Mutations in a minibinder against ribosomal subunit interface protein

The target was ribosomal subunit interface protein.

Target sequence: MQIQLNKDSHIQIDDDIADRLESELASAVERFADRITRLEIHLSDENAGKFGTTDKRCLLEARIAGQQPIVVTHNAGSVKEAFDGAVHRLRSLLDSKLGRSTDHKGGPSIRHMGAEE

Starting binder sequence: SLEEDLEEIRYIRYLIRQYREQLAALRGSGDTEQKRTLRIAIRYYRDALRIYQRRAREKRRRRRRRRRRQ

The predicted pose of the binder on its target:
Amino acid sequence: MQIQLNKDSHIQIDDDIADRLESELASAVERFADRITRLEIHLSDENAGKFGTTDKRCLLEARIAGQQPIVVTHNAGSVKEAFDGAVHRLRSLLDSKLGRSTDHKGGPSIRHMGAEE
Amino acid sequence: SLEEDLEEIRYIRYLIRQYREQLAALRGSGDTEQKRTLRIAIRYYRDALRIYQRRAREKRRRRRRRRRRQ
């Protein structure tokens, strides 16, 4: 599973923070790691709006073996908040799309609600 | 390597097509956040495509120069 972080020139994060974000994402999706070929993190600053507003954006894309890729975004007032929100959305989509793989999962999948039981 | 860049170009084109199809499928829906997400992704990958195409072009030029010296 490859992870790449890209950012706009206006985003100021150092290598230490970038490494932490990559590690947090890898941990957050670890149970799907055998299905995910690549993760991309894109950080941008929508600063044209206002100074200090909710104008940071994180886009996360998961490239999944044998399936369509999925993408989420989240906007917030800081890079960390935007990243955290995007990670939660990505986990929710991965659970919905992949969490029904029941052959081995210990414990119940969150899947559940299909059209019928 | 040039081959890796060419494969990434093929895959980026596939991603753009997939996201365009997903965006079209949301026409008339109230899912404005996902529509915005898909538009952002398409723009990002169009930009990335140009970068990989430039890298591949430059690697081809290096390969042509090396071949002439054989």
């Amino acid at each position: 599973m490859q992870i790449q972080l890209n950012k706009d020139s206006h985003i100021q994060i150092d290598d230490d923070i970038a490494d932490r974000l990559e590690s947090e994402l890898a941990s957050a999706v670890e149970r799907f790691a055998d299905r995910i070929t690549r993760l991309e993190i894109h950080l941008s600053d929508e600063n044209a709006g206002k100074f200090g507003t909710t104008d940071k954006r994180c886009l996360l894309e998961a490239r999944i073996a044998g399936q369509q890729p999925i993408v989420v975004t989240h906007n917030a007032g800081s890079v960390k908040e935007a990243f955290d929100g995007a990670v939660h959305r990505l986990r929710s989509l991965l659970d919905s799309k992949l969490g029904r793989s029941t052959d081995h999962k210990g414990g119940p999948s969150i899947r559940h609600m299909g059209a019928e039981e | 390597s040039l081959e890796e860049d060419l494969e990434e170009i093929r895959y980026i084109r596939y991603l753009i097509r997939q996201y365009r199809e997903q965006l079209a499928a949301l026409r008339g829906s109230g899912d404005t956040e996902q529509k915005r997400t898909l538009r952002i992704a398409i723009r990002y990958y169009r930009d990335a495509l140009r970068i990989y195409q430039r890298r591949a072009r430059e690697k081809r030029r290096r390969r042509r120069r090396r071949r002439r010296r054989q």

All structures and binding effects here were computed rather than measured, so experiments might show something different.

1. Predicted affinity for the Y19R variant went down. This mutation replaced an aromatic ring in the binder's first helix with a flexible, positively charged side chain. Neither version could be placed reliably on the target, so no contact explained the drop. The starting sequence remained the parent, meaning the best design so far and the one on which the next was built.

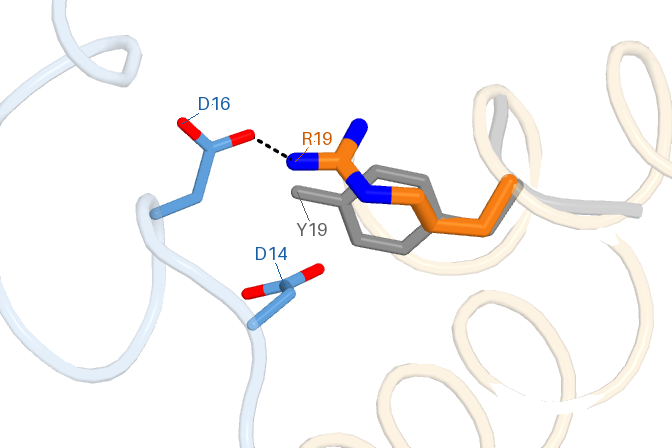
Y19R near target D14 and D16, with the parent overlaid on the new pose, the old side chain gray, the new one orange and target residues blue. Throughout, dashed lines are the polar contacts of just the one model drawn; a bond that most other predictions lack is treated as absent in the text.

2. Y52E had essentially no effect on predicted binding. It exchanged a tyrosine in the binder's second helix for an acidic residue. The parent's placement was uncertain, and in the variant the glutamate found no lasting partner on the target. The mutation was not kept.

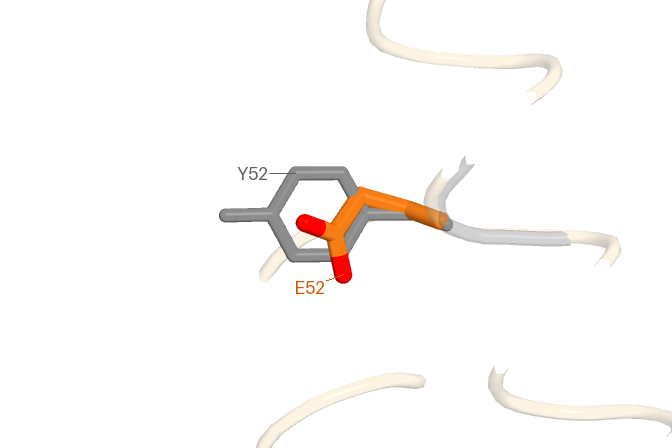
Y52E, with the parent overlaid on the new pose and no target residue near enough to draw.

3. The bottom line on I40K was poorer predicted binding. A branched hydrophobic residue in helix 2 became a charged one, which may have removed a useful nonpolar surface. With no dependable pose before or after, that remained a guess. The binder kept I40.

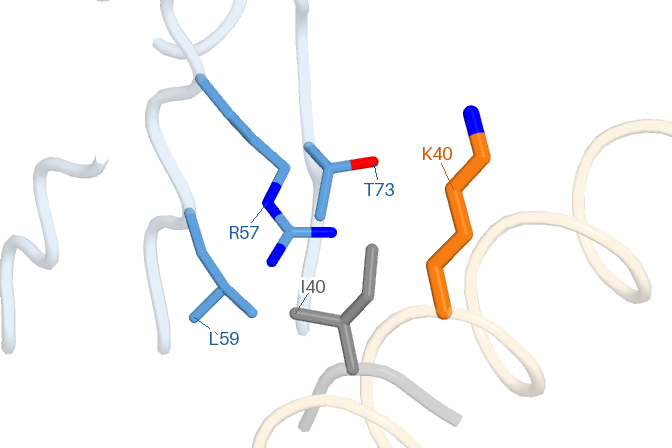
I40K with target residues R57, L59 and T73.

4. T37F seemed to diminish modelled affinity. It put a bulky ring in place of a small polar side chain in helix 2. Both complexes were too uncertain to show whether size or polarity mattered, and the threonine stayed.

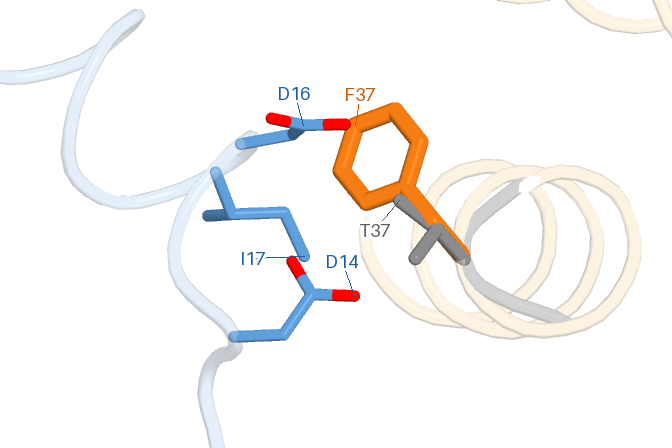
T37F near target D14, D16 and I17, with the parent superimposed on the new pose.

5. Predicted binding to the target under E33Q was preserved. The mutation removed a negative charge from helix 2 while keeping nearly the same shape. The binder still had no well-defined position on the target, and the parent was unchanged.

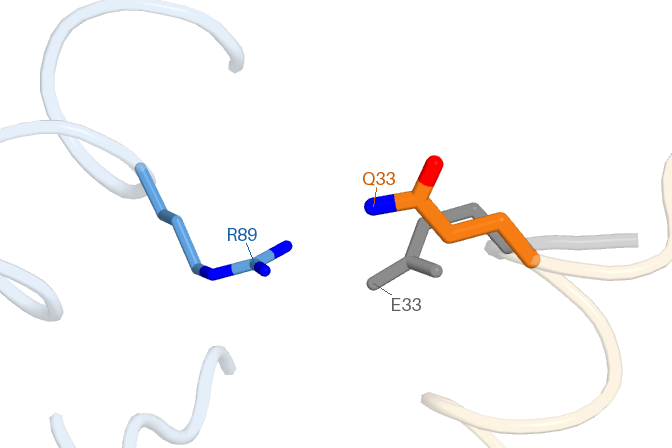
E33Q near target R89, with the parent overlaid on the new pose.

6. Predicted affinity for the Y45F variant went up. Whereas the parent could not be placed with confidence, this design rested F45, in helix 2, against H42 and L59 on the target's strands. Phenylalanine is tyrosine without the hydroxyl, so a reasonable inference was that this patch, a histidine ring beside a leucine, suited a wholly nonpolar ring. Y45F was carried forward.

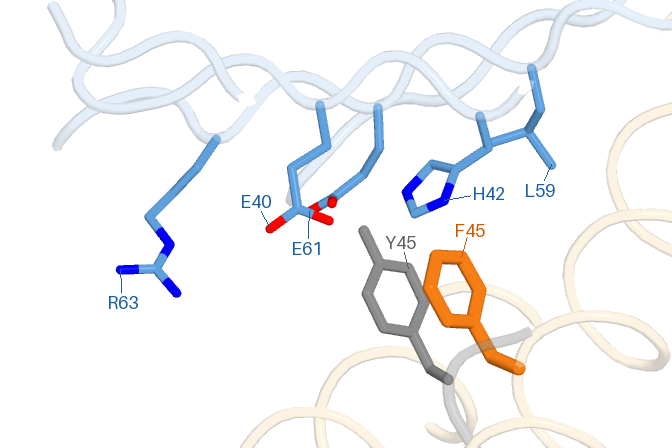
Y45F with target residues E40, H42, L59, E61 and R63.

7. Y19F greatly improved predicted binding. In the parent, Y19 of helix 1 lay against target P69 and V71; phenylalanine kept those contacts and also reached I70. These target residues are nonpolar, so the ring probably settled among them more easily without a hydroxyl needing water or a hydrogen-bond partner. That reading also fitted the earlier loss with arginine here. The Y19F/Y45F design became the parent.

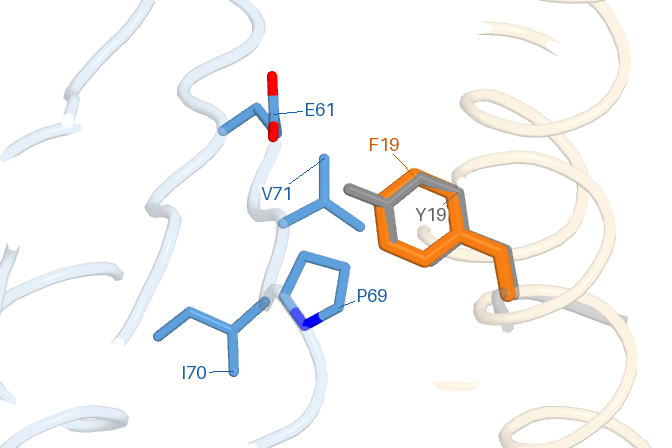
Y19F with target residues E61, P69, I70 and V71.

8. For D5F, the upshot was that computed binding was unaffected. Position 5, near the start of the binder's first helix, made no persistent contact with the target as either aspartate or phenylalanine. An added hydrophobic ring generally needs a surface to cover before it can help, and this one apparently had none. It was not retained.

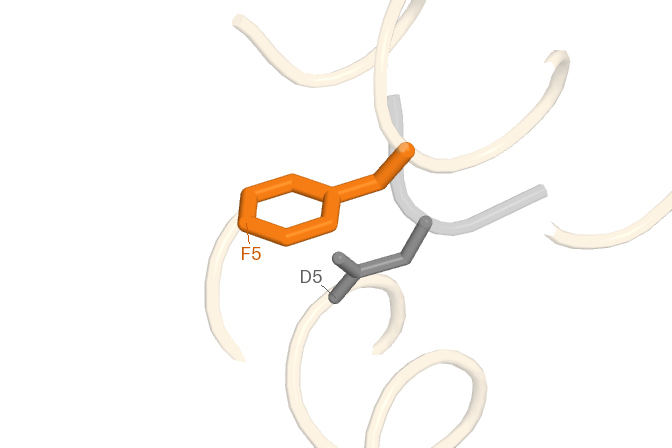
D5F, with no target residue close enough to show.

9. E21F/F45M seemed to diminish predicted affinity sharply. In the parent, E21 of helix 1 only grazed target Q68, while F45 of helix 2 sat against target H42 and L59. The double mutant could no longer be placed reliably. Flexible methionine may have been a poor substitute for the flat ring, but the new phenylalanine at position 21 could also have interfered. Neither was tested alone, and both were dropped.

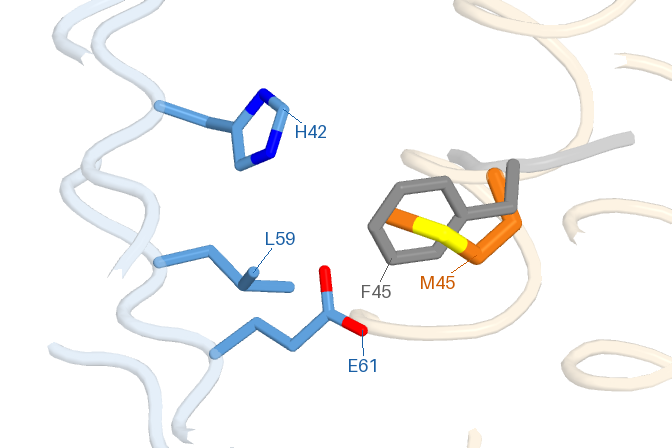
The F45M mutation of E21F/F45M, with target H42, L59 and E61.

10. Modelled binding under L15S/E33D was severely impaired. Binder L15, in helix 1, had nestled against target E61 and P69, and binder E33, in helix 2, had formed a salt bridge with target R89. The variant had no trustworthy pose. Serine removes most of leucine's nonpolar bulk, whereas aspartate keeps glutamate's charge but shortens its reach. Either change could have contributed, and the parent stood.

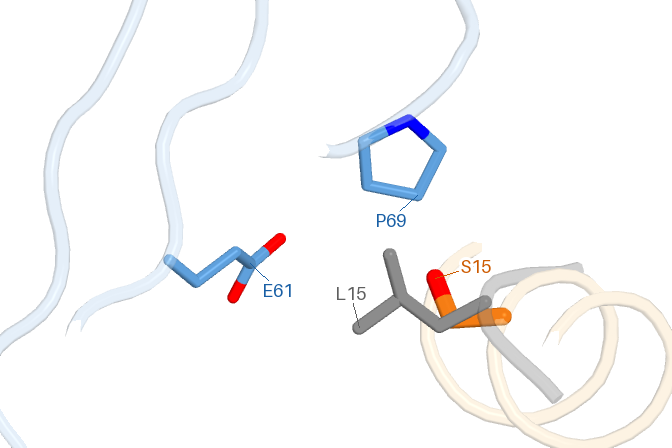
The L15S mutation of L15S/E33D, with target E61 and P69.

11. Predicted affinity for the L15I/Q34N variant fell steeply. Isoleucine at binder position 15 still touched target E61 and P69, and shortening Q34 in helix 2 cost only a glancing contact with target V71. These small differences did not explain so large a loss. Isoleucine branches closer to the backbone than leucine, and asparagine favors helices less than glutamine, so fit or helix stability may have suffered. Neither mutation was kept.

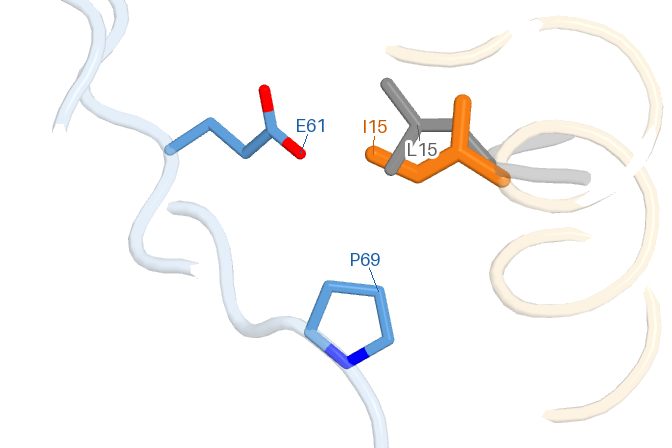
The L15I mutation of L15I/Q34N, with target E61 and P69.

12. S29T had no appreciable effect on computed binding. The residue sat in the loop between the binder's helices and did not engage the target consistently in either form. Threonine's extra methyl group apparently had nothing to act on, and the parent kept its serine.

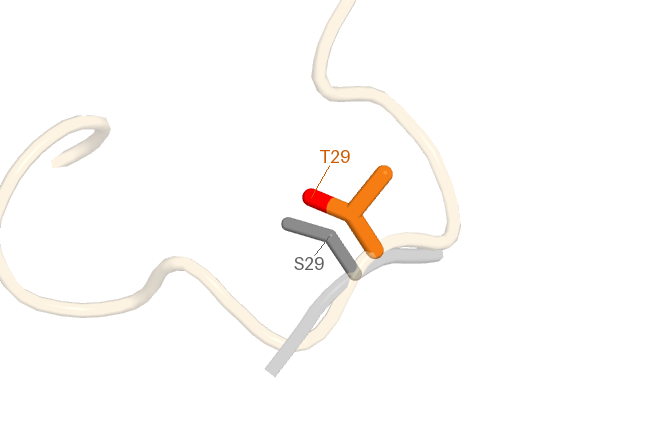
S29T, with no target residue within drawing range.

13. The bottom line on E33M was little change in predicted binding. The salt bridge from binder E33 to target R89 gave way to methionine lying against that same arginine, whose long side chain offers a packing surface as well as a charge. Either one interaction made up for the other, or the salt bridge had contributed little. E33 stayed.

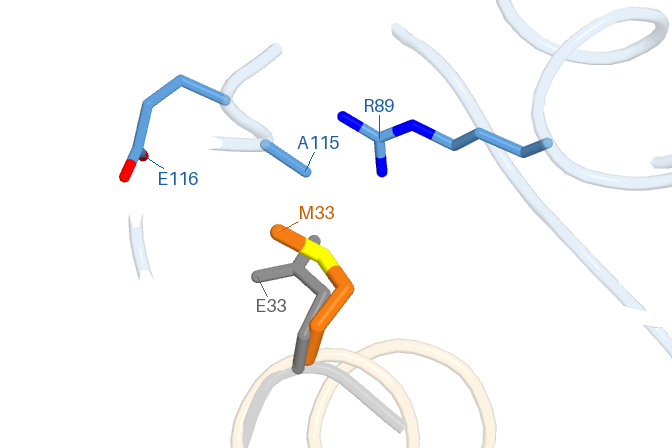
E33M near target R89, A115 and E116, with the parent superimposed on the new pose.

14. Y44M seemed to reduce modelled affinity greatly. Binder Y44, in helix 2, had pressed against target H42 and L59 and hydrogen-bonded to H42. Methionine touched the same residues but lost that bond. Elsewhere, binder Y11 lost its hydrogen bond to target E61, and binder F45 came away from target L59. Binder T37 gained packing and a hydrogen bond with target T73, which did not compensate. The tyrosine therefore appeared to help position the wider interface, and it was retained.

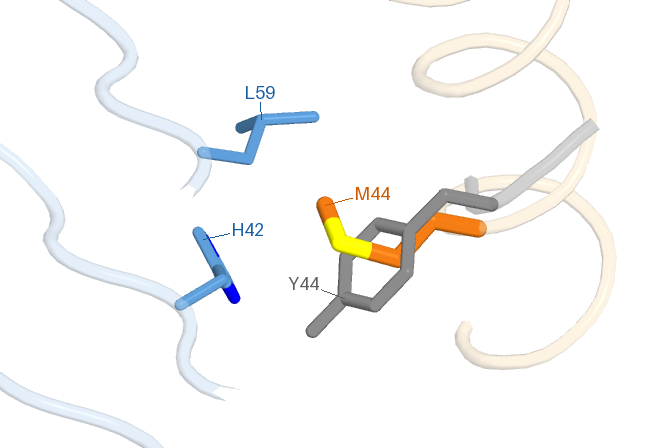
Y44M with target residues H42 and L59.

15. Predicted binding under Q34R/F45Y was strongly impaired. In helix 2, arginine lost the faint contact that Q34 had made with target V71. The restored tyrosine hydrogen-bonded to target H42 and E61, in place of phenylalanine's packing against H42 and L59. Binder Q22 also lost its packing with target Q68, while binder T37 gained contact with target T73. The result agreed with design 6 in suggesting that packing served position 45 better than hydrogen bonding, though Q34R may have shared the blame. Both were discarded.

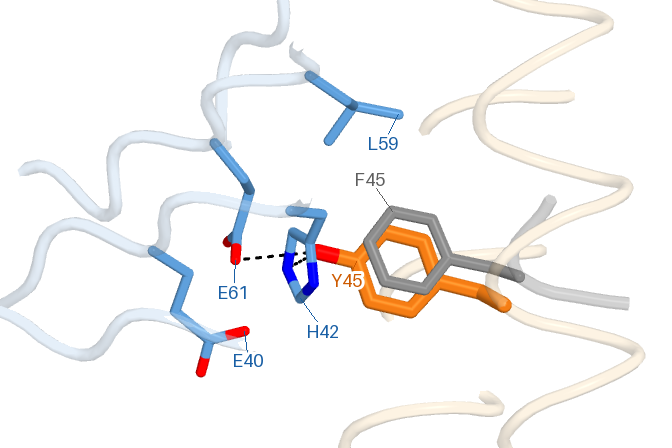
The F45Y mutation of Q34R/F45Y, with target E40, H42, L59 and E61.

16. Predicted affinity for the A41E variant dropped a long way. The methyl group of A41, in helix 2, had sat directly against target V71, and with glutamate there the binder's placement became uncertain. An alanine in contact often marks a spot where two surfaces approach closely, so there was probably little room for a longer side chain or a buried charge. The parent kept A41.

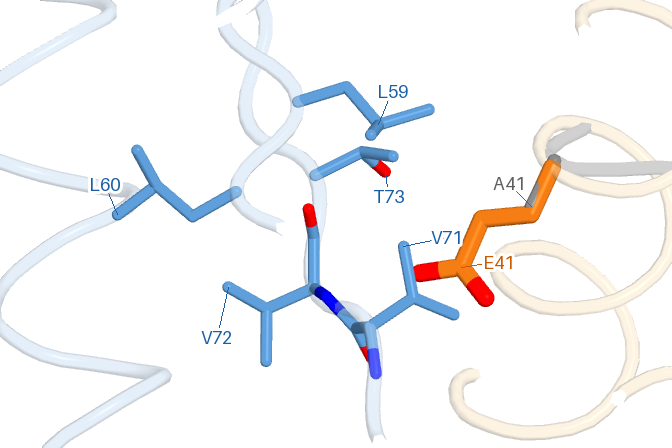
A41E overlaid on the parent's pose, with target L59, L60, V71, V72 and T73.

17. K59R made no real difference to modelled binding. It swapped one positive side chain for another far along the binder's second helix, where neither stayed in touch with the target. The mutation was not carried forward.

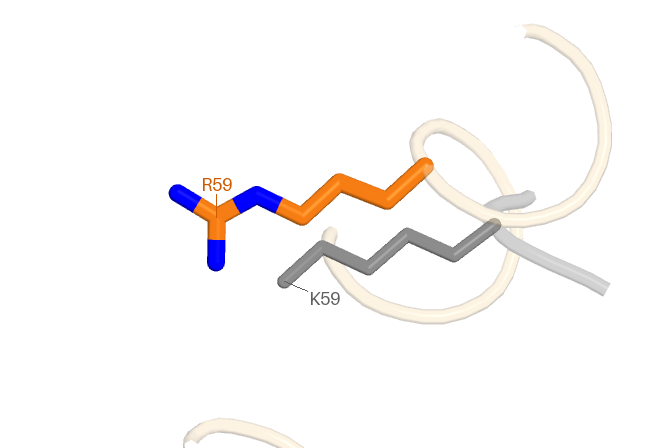
K59R, with no target residue near enough to appear.

18. The net result of E8R/E58R was improved predicted binding. Binder E8, in helix 1, had lacked a stable target contact, but arginine there formed a salt bridge with target E40, despite coming close to the like charge of target R38. Binder position 58, in helix 2, had no regular partner before or after. The salt bridge was the most visible explanation, but neither mutation was isolated, and a more positive binder might also have suited this acidic target. Both entered the parent.

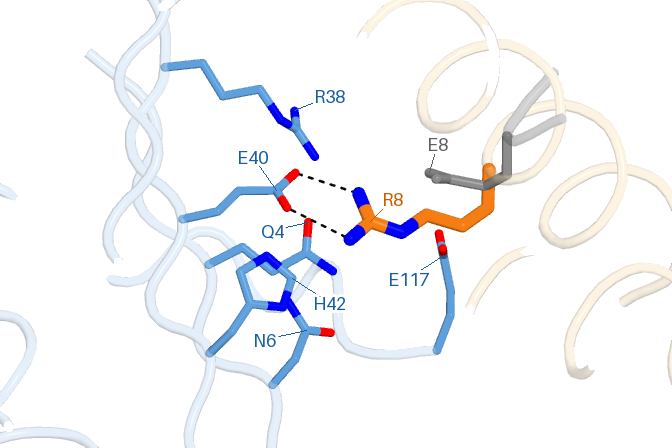
The E8R mutation of E8R/E58R, with target Q4, N6, R38, E40, H42 and E117.

19. Y52H seemed to leave predicted affinity intact. Neither ring at this helix 2 position held a contact with the target, in keeping with the earlier tolerance of glutamate there. Binder Y11 lost its packing against target R38 at no evident cost. The mutation was not adopted.

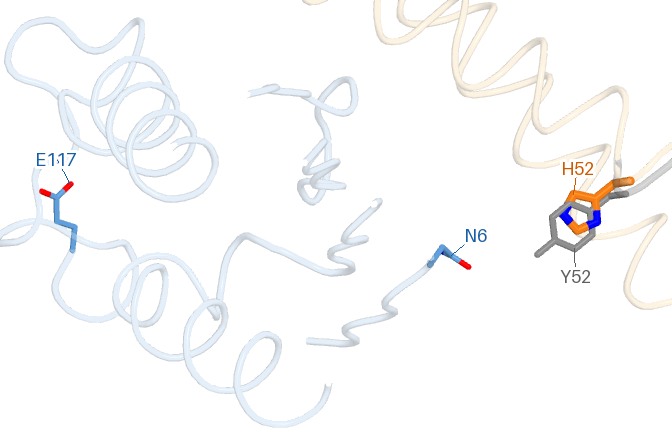
Y52H with target residues N6 and E117.

The best design overall was design 18, which carried E8R/Y19F/Y45F/E58R. It was predicted to bind far better than the starting sequence, and its interface was modelled with confidence.

Final binder sequence: SLEEDLERIRYIRYLIRQFREQLAALRGSGDTEQKRTLRIAIRYFRDALRIYQRRARRKRRRRRRRRRRQ

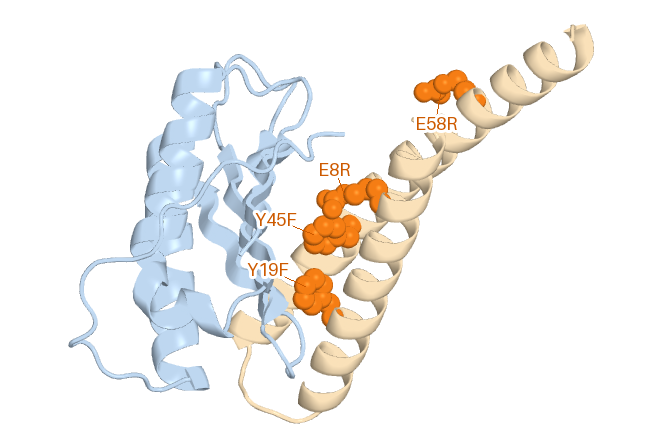
The whole final complex, with the target pale blue, the binder pale orange and the side chains that differ from the start as orange spheres.

The predictions favored a binder that laid both helices across the target's strands and the neighboring loop at Q68 and P69. The clearest preferences were for phenylalanine at binder position 19, against target P69 and V71, and at binder position 45, against target H42 and L59. Binder position 44 favored tyrosine over methionine, plausibly because it supplied both a ring and a hydrogen bond to target H42. Small, nonpolar A41 suited the approach to target V71. L15 also looked worth keeping, although it was changed only alongside other residues, as did T37 and I40, which were tested only before the pose became clear.

Around this core, binder Y11 hydrogen-bonded to target E61, binder Y14 leaned on target R63 and P69, and binder Q18 and Q22 hydrogen-bonded to the target's loop, though none of these was mutated. Binder R8 and E33 paired with target E40 and R89 respectively, with methionine serving about as well at position 33.

The predictions argued against arginine at binder position 19, lysine at 40, glutamate at 41, a bulky ring at 37 and a hydroxyl on the rings at 19 or 45. They gave no reward for the substitutions tried at binder positions 5, 29, 52 and 59, which lay outside the interface.